Designing a minibinder for a pentapeptide repeat protein

A tryptophan sits in a loop of our target, a pentapeptide repeat-containing protein from Cyanophyceae, with arginines and a valine in the loops around it. A 70-residue minibinder lays two helices across this surface. Every structure and every change in binding described here is a computed prediction, not a measurement.

Target sequence: MDAEELLERYNAGERDFSGVDLSRANLSGANLSAANLSAAILWGTDLRDANLSGADLNRADLRVSRMEGVNLQDTNLKGANWHGAEMYGAFFCNTVMPDGDIVAEPNWLE

Starting binder: QKSPSKKEYLAFKKELEEHLEKAQKELKELEASGDSSSKAKKEIEFLKGYIAYIEKVLEKIKYDYEQAQQ

Folding the sequences together gives this model.
């Protein structure tokens, strides 16, 4: 699935994108709040400044993704893999981290 | 946390290099095709940025691994 198709479906009200292959997609600045992206393949995906607040990213493959400035408030990342991801300025609040730890308070990664 | 083992570093490096080689081949084939459509031009620009980004990640993981060895 490419970014254009994803955003068309999202804007039409669809929220379940579990397991989709979005590798190398350009989703910079996209609004994907509350989306189910569990087990999604996001390898090398551009997510800079995207809004992923409330999203489910459980076990997602985020390796090599660009996540500078991404909003991860209320996001579940348990089991996700973000090796090689760029995350400067990513925002965490009430976020379940890949190891299962919770960042409960507002935190910008610097 | 502990630095990655040599085995872990080399495995991830190899995976990145495979993605890099694939993208470089895609770019070379697309440039050689002579396709001058706006879709092809956008794909060429995307591939160039993607390749540059993977190269940056390769340098970063190399730097991080070497620093952890000191």
């Amino acid at each position: 699935m490419d970014a254009e198709e994803l955003l068309e479906r999202y804007n039409a009200g669809e929220r379940d994108f579990s397991g989709v292959d979005l590798s190398r997609a350009n989703l910079s600045g996209a609004n994907l709040s509350a989306a189910n992206l569990s087990a999604a393949i996001l390898w090398g995906t551009d997510l800079r400044d995207a809004n992923l607040s409330g999203a489910d990213l459980n076990r997602a493959d985020l390796r090599v993704s660009r996540m500078e400035g991404v909003n991860l408030q209320d996001t579940n990342l348990k089991g996700a893999n973000w090796h090689g991801a760029e995350m400067y300025g990513a925002f965490f609040c009430n976020t379940v981290m890949p190891d299962g730890d919770i960042v409960a308070e507002p935190n910008w990664l610097e | 946390q502990k630095s990655p083992s040599k085995k872990e570093y080399l495995a991830f490096k190899k995976e990145l290099e495979e993605h890099l080689e694939k993208a470089q081949k895609e770019l070379k084939e697309l440039e050689a095709s002579g396709d001058s459509s706006s879709k092809a031009k956008k794909e060429i620009e995307f591939l160039k940025g993607y390749i540059a980004y993977i190269e940056k990640v390769l340098e970063k993981i190399k730097y991080d691994y070497e620093q952890a060895q000191q």

Each mutant is made from the baseline, the best design so far, and judged against it. Swaps are always in the binder.

1. Problem: Glu15, in helix 1, forms a salt bridge with target Arg63. Is p.Glu15Pro likely to gain or lose affinity? Solution: Likely to lose a great deal. The mutant cannot be placed reliably on the target. Proline removes the charge and probably disturbs the helix too.

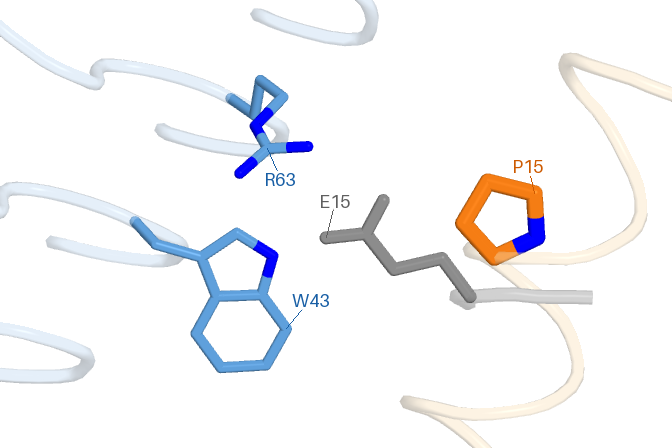
The p.Glu15Pro swap, with the old side chain gray, the new one orange, and target Trp43 and Arg63 blue. These views use one predicted model apiece and draw its polar contacts as dashes; the description keeps to bonds found in a majority of the models.

2. Problem: In helix 1, Phe12 rests against target Val64, His83 and Gly84, and His19 against target Trp43. Does p.Phe12Thr + p.His19Leu hurt or help binding? Solution: It is predicted to hurt badly, and no dependable bound arrangement emerges. Removing both rings may leave the helix unsupported, though this pair cannot divide the blame.

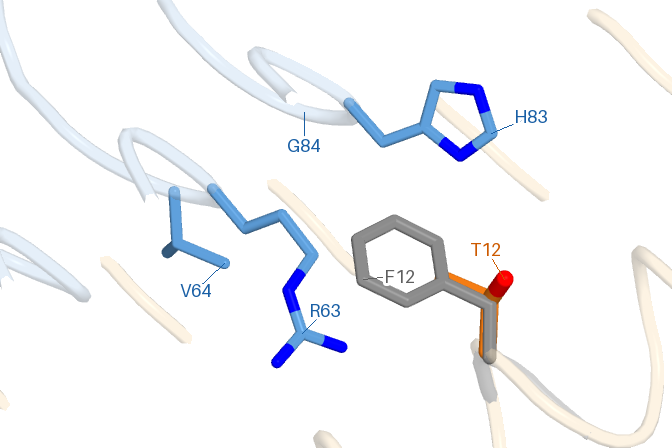
The p.Phe12Thr swap, overlaid on the earlier design's pose, near target Val64, His83 and Gly84.

3. Problem: Leu47, in helix 2, only grazes target Arg24. Would p.Leu47Glu make a stronger or a weaker candidate? Solution: Neither; predicted binding seems equivalent, so the baseline stays. Glu47 forms a salt bridge with that arginine, but the cost of drawing water away from the charges may cancel the benefit.

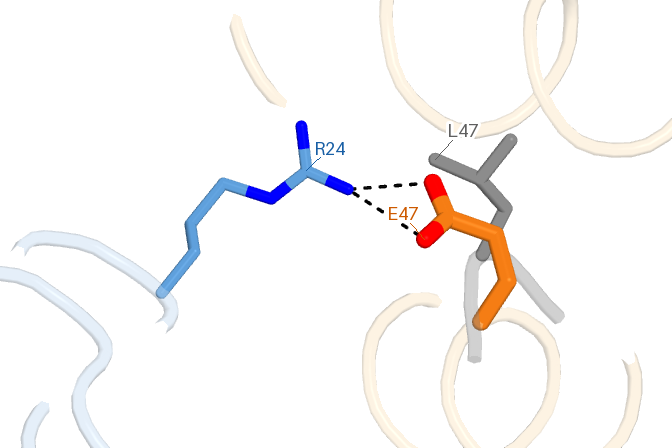
The p.Leu47Glu swap beside target Arg24.

4. Problem: His19 touches target Trp43, while Tyr50, in helix 2, lies against target Arg24 and Trp43. Is p.His19Glu + p.Tyr50Arg likely to gain or lose affinity? Solution: Likely neither; predicted affinity holds, and neither swap is kept. Glu19 still touches the tryptophan and pairs with target Arg24. Arg50 hydrogen-bonds to the backbone of target Gly44 but puts positive charge near that same arginine, and binder Ile54 leaves the tryptophan. Gains and losses plausibly balance.

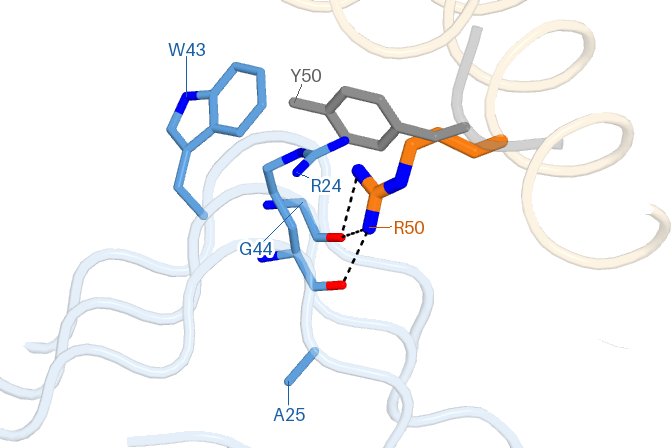
The p.Tyr50Arg swap among target Arg24, Trp43 and Gly44.

5. Problem: Tyr50 meets target Arg24 and Trp43. One turn along, Tyr53 covers target Val64, Arg66 and Glu86 and hydrogen-bonds to the backbone of Ser65. Does p.Tyr50Phe + p.Tyr53Phe hurt or help? Solution: It helps predicted binding, and both swaps enter the baseline. The rings keep their neighbours, Phe50 adds target Gly44, and Phe53 touches target Ser65 without the hydrogen bond. Binder Lys56 also pairs with target Glu86. The helix may sit more snugly, but neither swap can claim the credit alone.

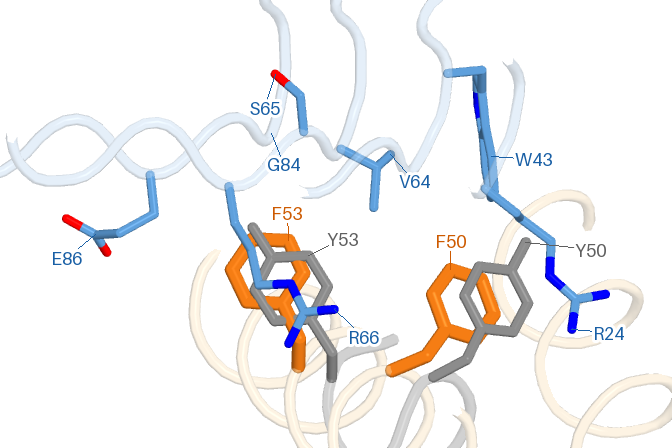
The p.Tyr50Phe + p.Tyr53Phe swaps with target Arg24, Trp43, Val64, Ser65, Arg66 and Glu86.

6. Problem: His19 leans on target Trp43. Would p.His19Leu alone make a stronger or a weaker candidate? Solution: Much weaker, the prediction suggests, with no trustworthy placement on the target. A greasy side chain is apparently not enough here. Since glutamate is tolerated in mutant 4, polarity may matter as well as shape.

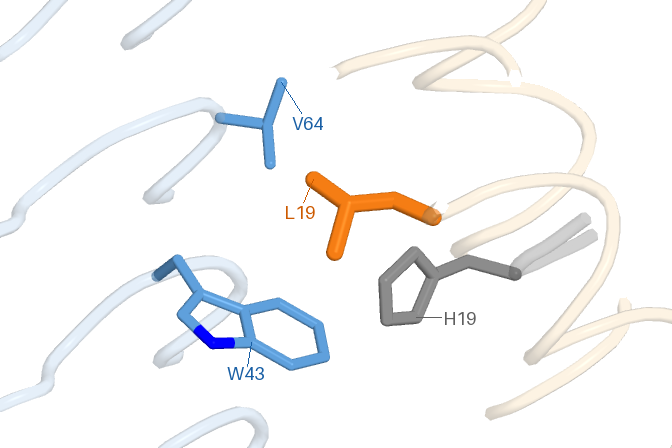
The p.His19Leu swap near target Trp43 and Val64.

7. Problem: Phe46, in helix 2, lies over target Arg24, Ala25 and Asn26. Is p.Phe46Tyr likely to gain or lose affinity? Solution: A gain is predicted, and Tyr46 is carried forward. It hydrogen-bonds to the backbone of target Arg24 and Ala25 and touches target Asn26 and Asp46. The added hydroxyl probably satisfies exposed backbone groups that phenylalanine can only cover.

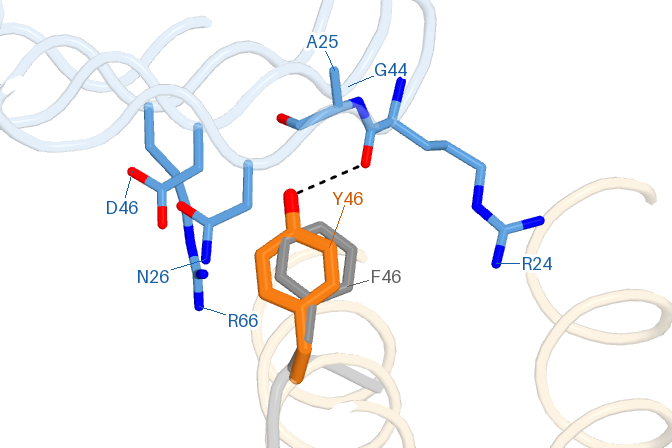
The p.Phe46Tyr swap with target Arg24, Ala25, Asn26 and Asp46.

8. Problem: Phe50 nestles among target Arg24, Trp43 and Gly44. Does p.Phe50Asp hurt or help? Solution: It hurts modelled binding severely. Asp50 forms a salt bridge with the arginine but no longer reaches the tryptophan or glycine. A charge pair seems poor payment for the space a large side chain fills.

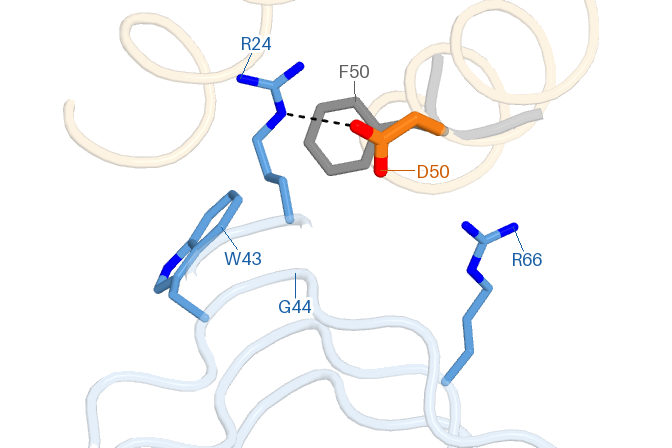
The p.Phe50Asp swap among target Arg24, Trp43 and Gly44.

9. Problem: Phe12 sits against target Val64 and His83. Would p.Phe12Lys make a stronger or a weaker candidate? Solution: Far weaker, by prediction, and the binder's position becomes uncertain. A flexible, charged chain is presumably a poor substitute for a flat, nonpolar ring against valine.

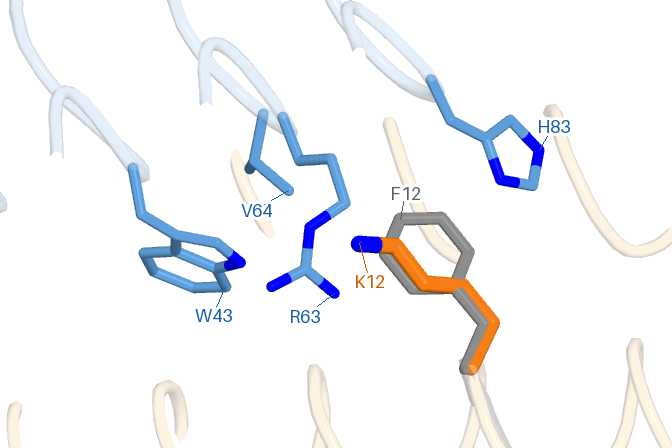
The p.Phe12Lys swap, overlaid on the earlier design's pose, near target Arg63, Val64 and His83.

10. Problem: Take the same Phe12, against target Val64 and His83. Is p.Phe12His likely to gain or lose affinity? Solution: A large loss is expected, again without a convincing complex. Histidine keeps a ring but is smaller and more polar, which suggests that this patch needs hydrophobic bulk.

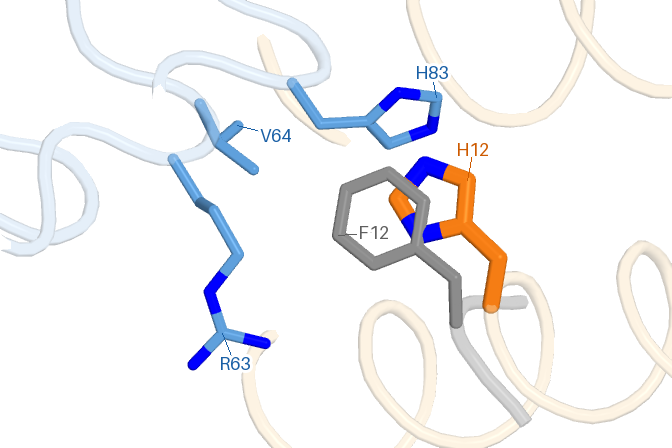
The p.Phe12His swap near target Arg63, Val64 and His83.

11. Problem: Phe50 contacts target Arg24, Trp43 and Gly44. Does p.Phe50Tyr hurt or help? Solution: It helps computed binding, so tyrosine returns to the baseline. Tyr50 keeps the arginine and glycine but not the tryptophan, which binder Glu15 now touches. These contacts do not readily explain the gain. The result hints that mutant 5 owes its advantage to Phe53, although position 46 has changed since.

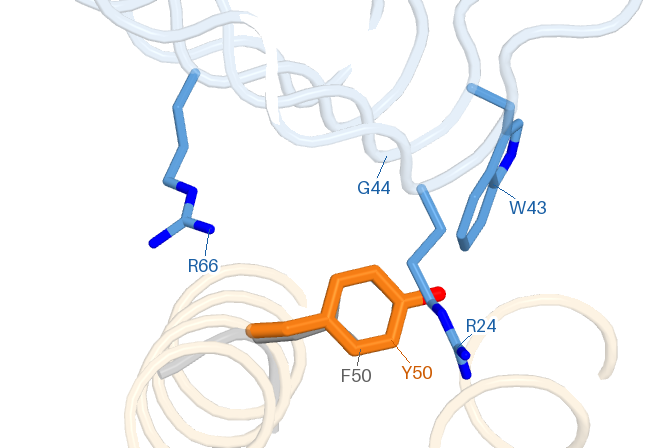
The p.Phe50Tyr swap beside target Arg24, Trp43 and Gly44.

12. Problem: Glu59, in helix 2, makes no lasting contact with the target. Would p.Glu59Lys make a stronger or a weaker candidate? Solution: Neither; the two seem equivalent in prediction, and Glu59 stays. Lysine finds no partner either, so the charge reversal is probably too remote to matter.

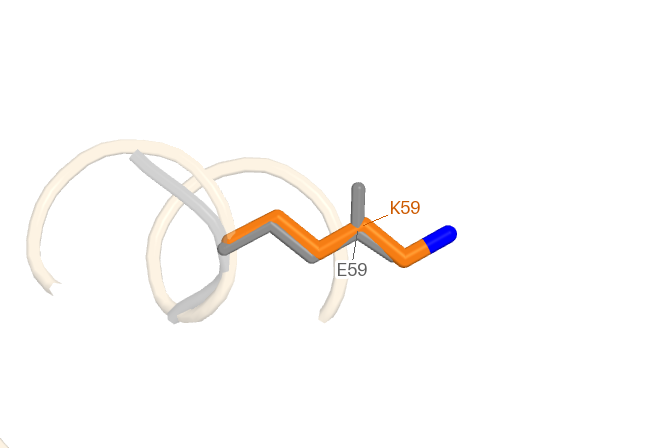
The p.Glu59Lys swap, with no target residue near enough to draw.

13. Problem: His19 touches target Trp43, Tyr46 bonds to the backbone of target Arg24 and Ala25, and Tyr50 meets target Arg24 and Gly44. Is p.His19Glu + p.Tyr46Lys + p.Tyr50Phe likely to gain or lose affinity? Solution: A heavy loss is predicted. Glu19 and Phe50 both touch the tryptophan, but Lys46 merely brushes the arginine and the backbone bonds vanish. Their loss is a plausible cause, though the mutant also undoes the gain at position 50.

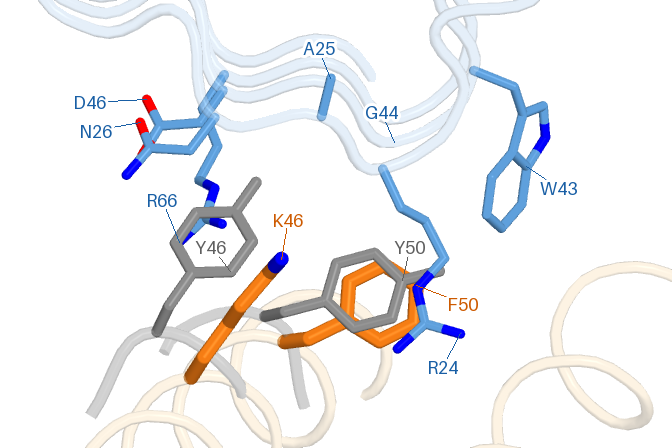
The p.Tyr46Lys + p.Tyr50Phe swaps with target Arg24, Ala25, Asn26 and Trp43.

14. Problem: Ala23, in helix 1, only just reaches target Arg24. Does p.Ala23Tyr hurt or help? Solution: It is expected to hurt greatly, and the binder finds no reliable seat. Light contact need not mean spare room: tyrosine may crowd the arginine or the binder's own second helix.

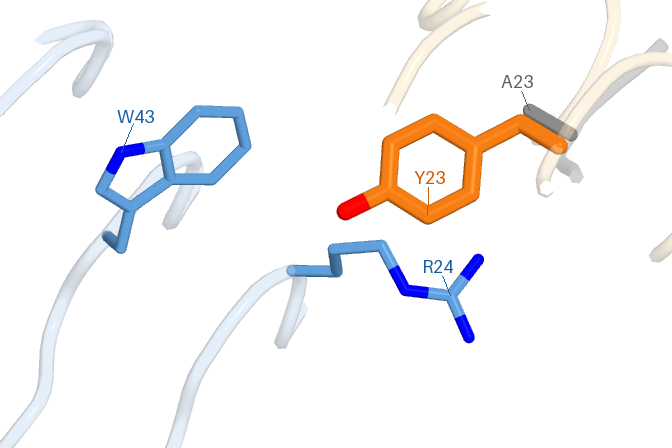
The p.Ala23Tyr swap near target Arg24 and Trp43.

15. Problem: In helix 1, Glu8 has no steady partner on the target and Glu26 pairs with target Arg24. Tyr46 bonds to the backbone of target Arg24 and Ala25. Would p.Glu8Ala + p.Glu26Asp + p.Tyr46His make a stronger or a weaker candidate? Solution: Stronger, by prediction, and all three swaps are kept. Ala8 stays out of contact, Asp26 preserves the salt bridge, and His46 bonds to the arginine's backbone while touching target Asn26. Binder Leu47 now presses on the arginine, and binder Lys39 pairs with target Glu4. Shorter side chains may allow a closer approach, even though binder Lys22 brings a like charge near the arginine. No swap is isolated here.

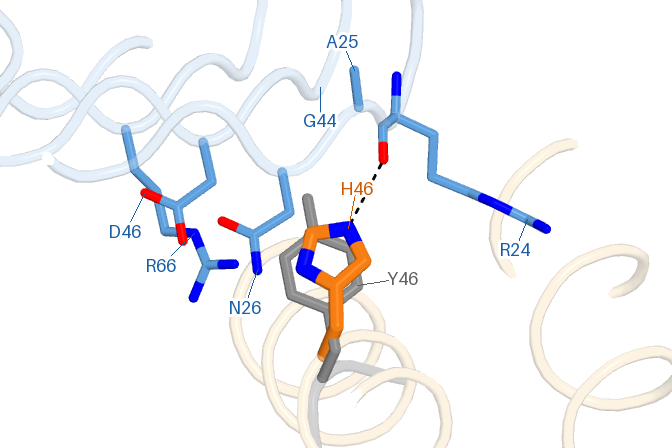
The p.Tyr46His swap with target Arg24, Ala25 and Asn26.

16. Problem: Asp26 pairs with target Arg24, and His46 bonds to that arginine's backbone. Does p.Asp26Glu + p.His46Phe hurt or help? Solution: It hurts predicted binding sharply. Glu26 retains the salt bridge, but Phe46 covers target Arg24, Ala25 and Asn26 with no hydrogen bond, and binder Lys39 and Leu47 lose their new contacts. The missing bond fits the lesson of mutant 7, although the longer acid may contribute.

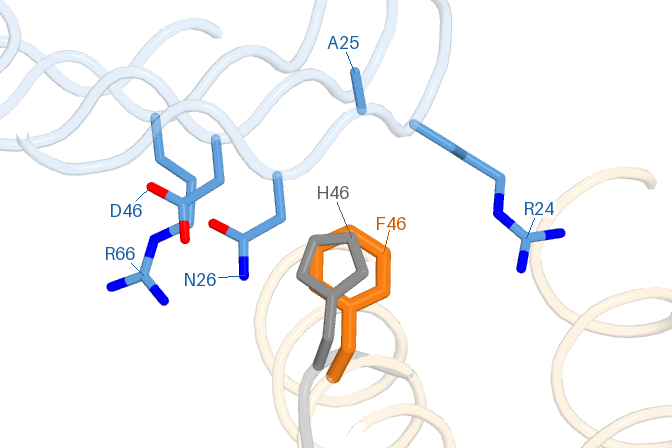
The p.His46Phe swap beside target Arg24, Ala25 and Asn26.

17. Problem: Phe12 rests on target Val64 and His83, Ala23 skims target Arg24, and Asp26 pairs with that arginine. Is p.Phe12Thr + p.Ala23Trp + p.Asp26Tyr likely to gain or lose affinity? Solution: A steep loss is predicted, with no credible complex to inspect. Losing the ring at 12, adding bulk at 23 or removing the charge at 26 could each be responsible.

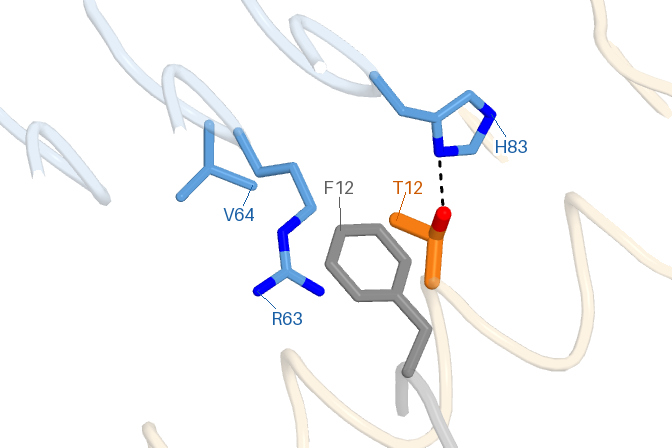
The p.Phe12Thr swap near target Arg63, Val64 and His83.

18. Problem: Ile54, in helix 2, abuts target Trp43. Would p.Ile54Met make a stronger or a weaker candidate? Solution: Weaker, it seems from the prediction. Met54 shifts to target Val64. The tryptophan gains contact with binder Phe12 and hydrogen bonds to binder His19 and Tyr50, while losing one to binder Glu15. Branched isoleucine may support its ring better than this rearrangement does.

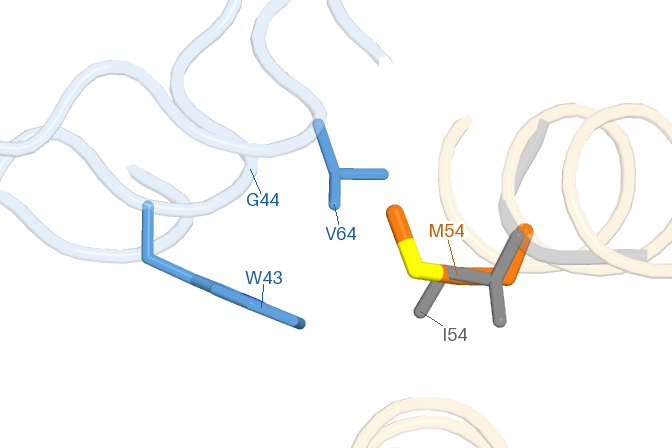
The p.Ile54Met swap among target Trp43, Gly44 and Val64.

19. Problem: In this baseline, Tyr50 lies against target Arg24, Trp43 and Gly44. Does p.Tyr50Phe hurt or help? Solution: It is predicted to hurt a great deal. Phe50 keeps the same neighbours, while binder Leu47 slips off the arginine. So small a change hardly explains the size of the loss, but the preference for the hydroxyl agrees with mutant 11.

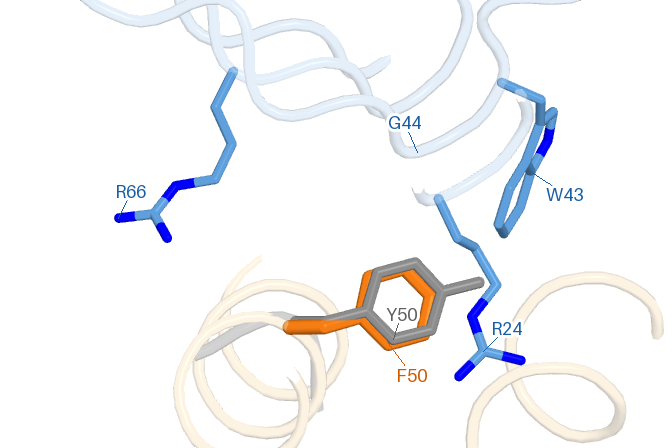
The p.Tyr50Phe swap with target Arg24, Trp43 and Gly44.

The best design overall is mutant 15, which has a confidently modelled interface and is predicted to bind far better than the starting binder. Its net changes are p.Glu8Ala + p.Glu26Asp + p.Phe46His + p.Tyr53Phe.

Final binder: QKSPSKKAYLAFKKELEEHLEKAQKDLKELEASGDSSSKAKKEIEHLKGYIAFIEKVLEKIKYDYEQAQQ

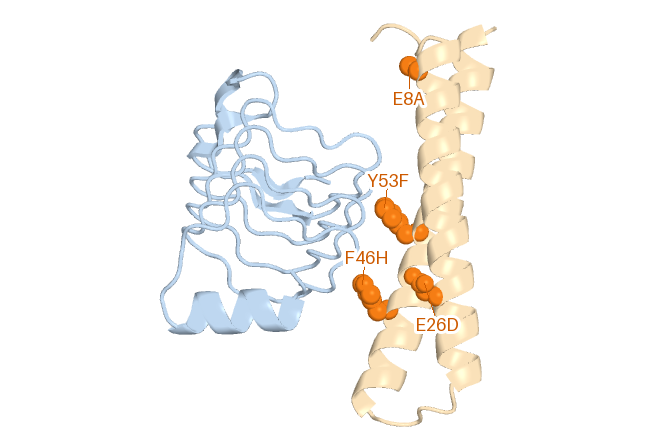
The whole final complex, with the target pale blue, the binder pale orange, and side chains that differ from the start as orange spheres.

What, then, does this target want? Around its Trp43 and Val64, the predictions favor a fitted, largely nonpolar cover from the binder: phenylalanine at 12, histidine at 19 and isoleucine at 54, alongside the untested Leu16. Binder Glu15 borders this patch, touching the tryptophan and pairing with target Arg63. Phenylalanine at 53 appears to suit target Val64, Arg66 and Glu86, although that swap is never tried alone.

Around target Arg24, the predictions favor an acid at binder position 26, a small residue at 23, tyrosine at 50, and a ring at 46 that can hydrogen-bond to the target's backbone, such as histidine or tyrosine.

They disfavor proline at 15, polar replacements at 12, leucine at 19, bulk at 23 and a short acid at 50. Nor do they reward a salt bridge for its own sake: none of the mutants that add one to target Arg24 improves predicted binding.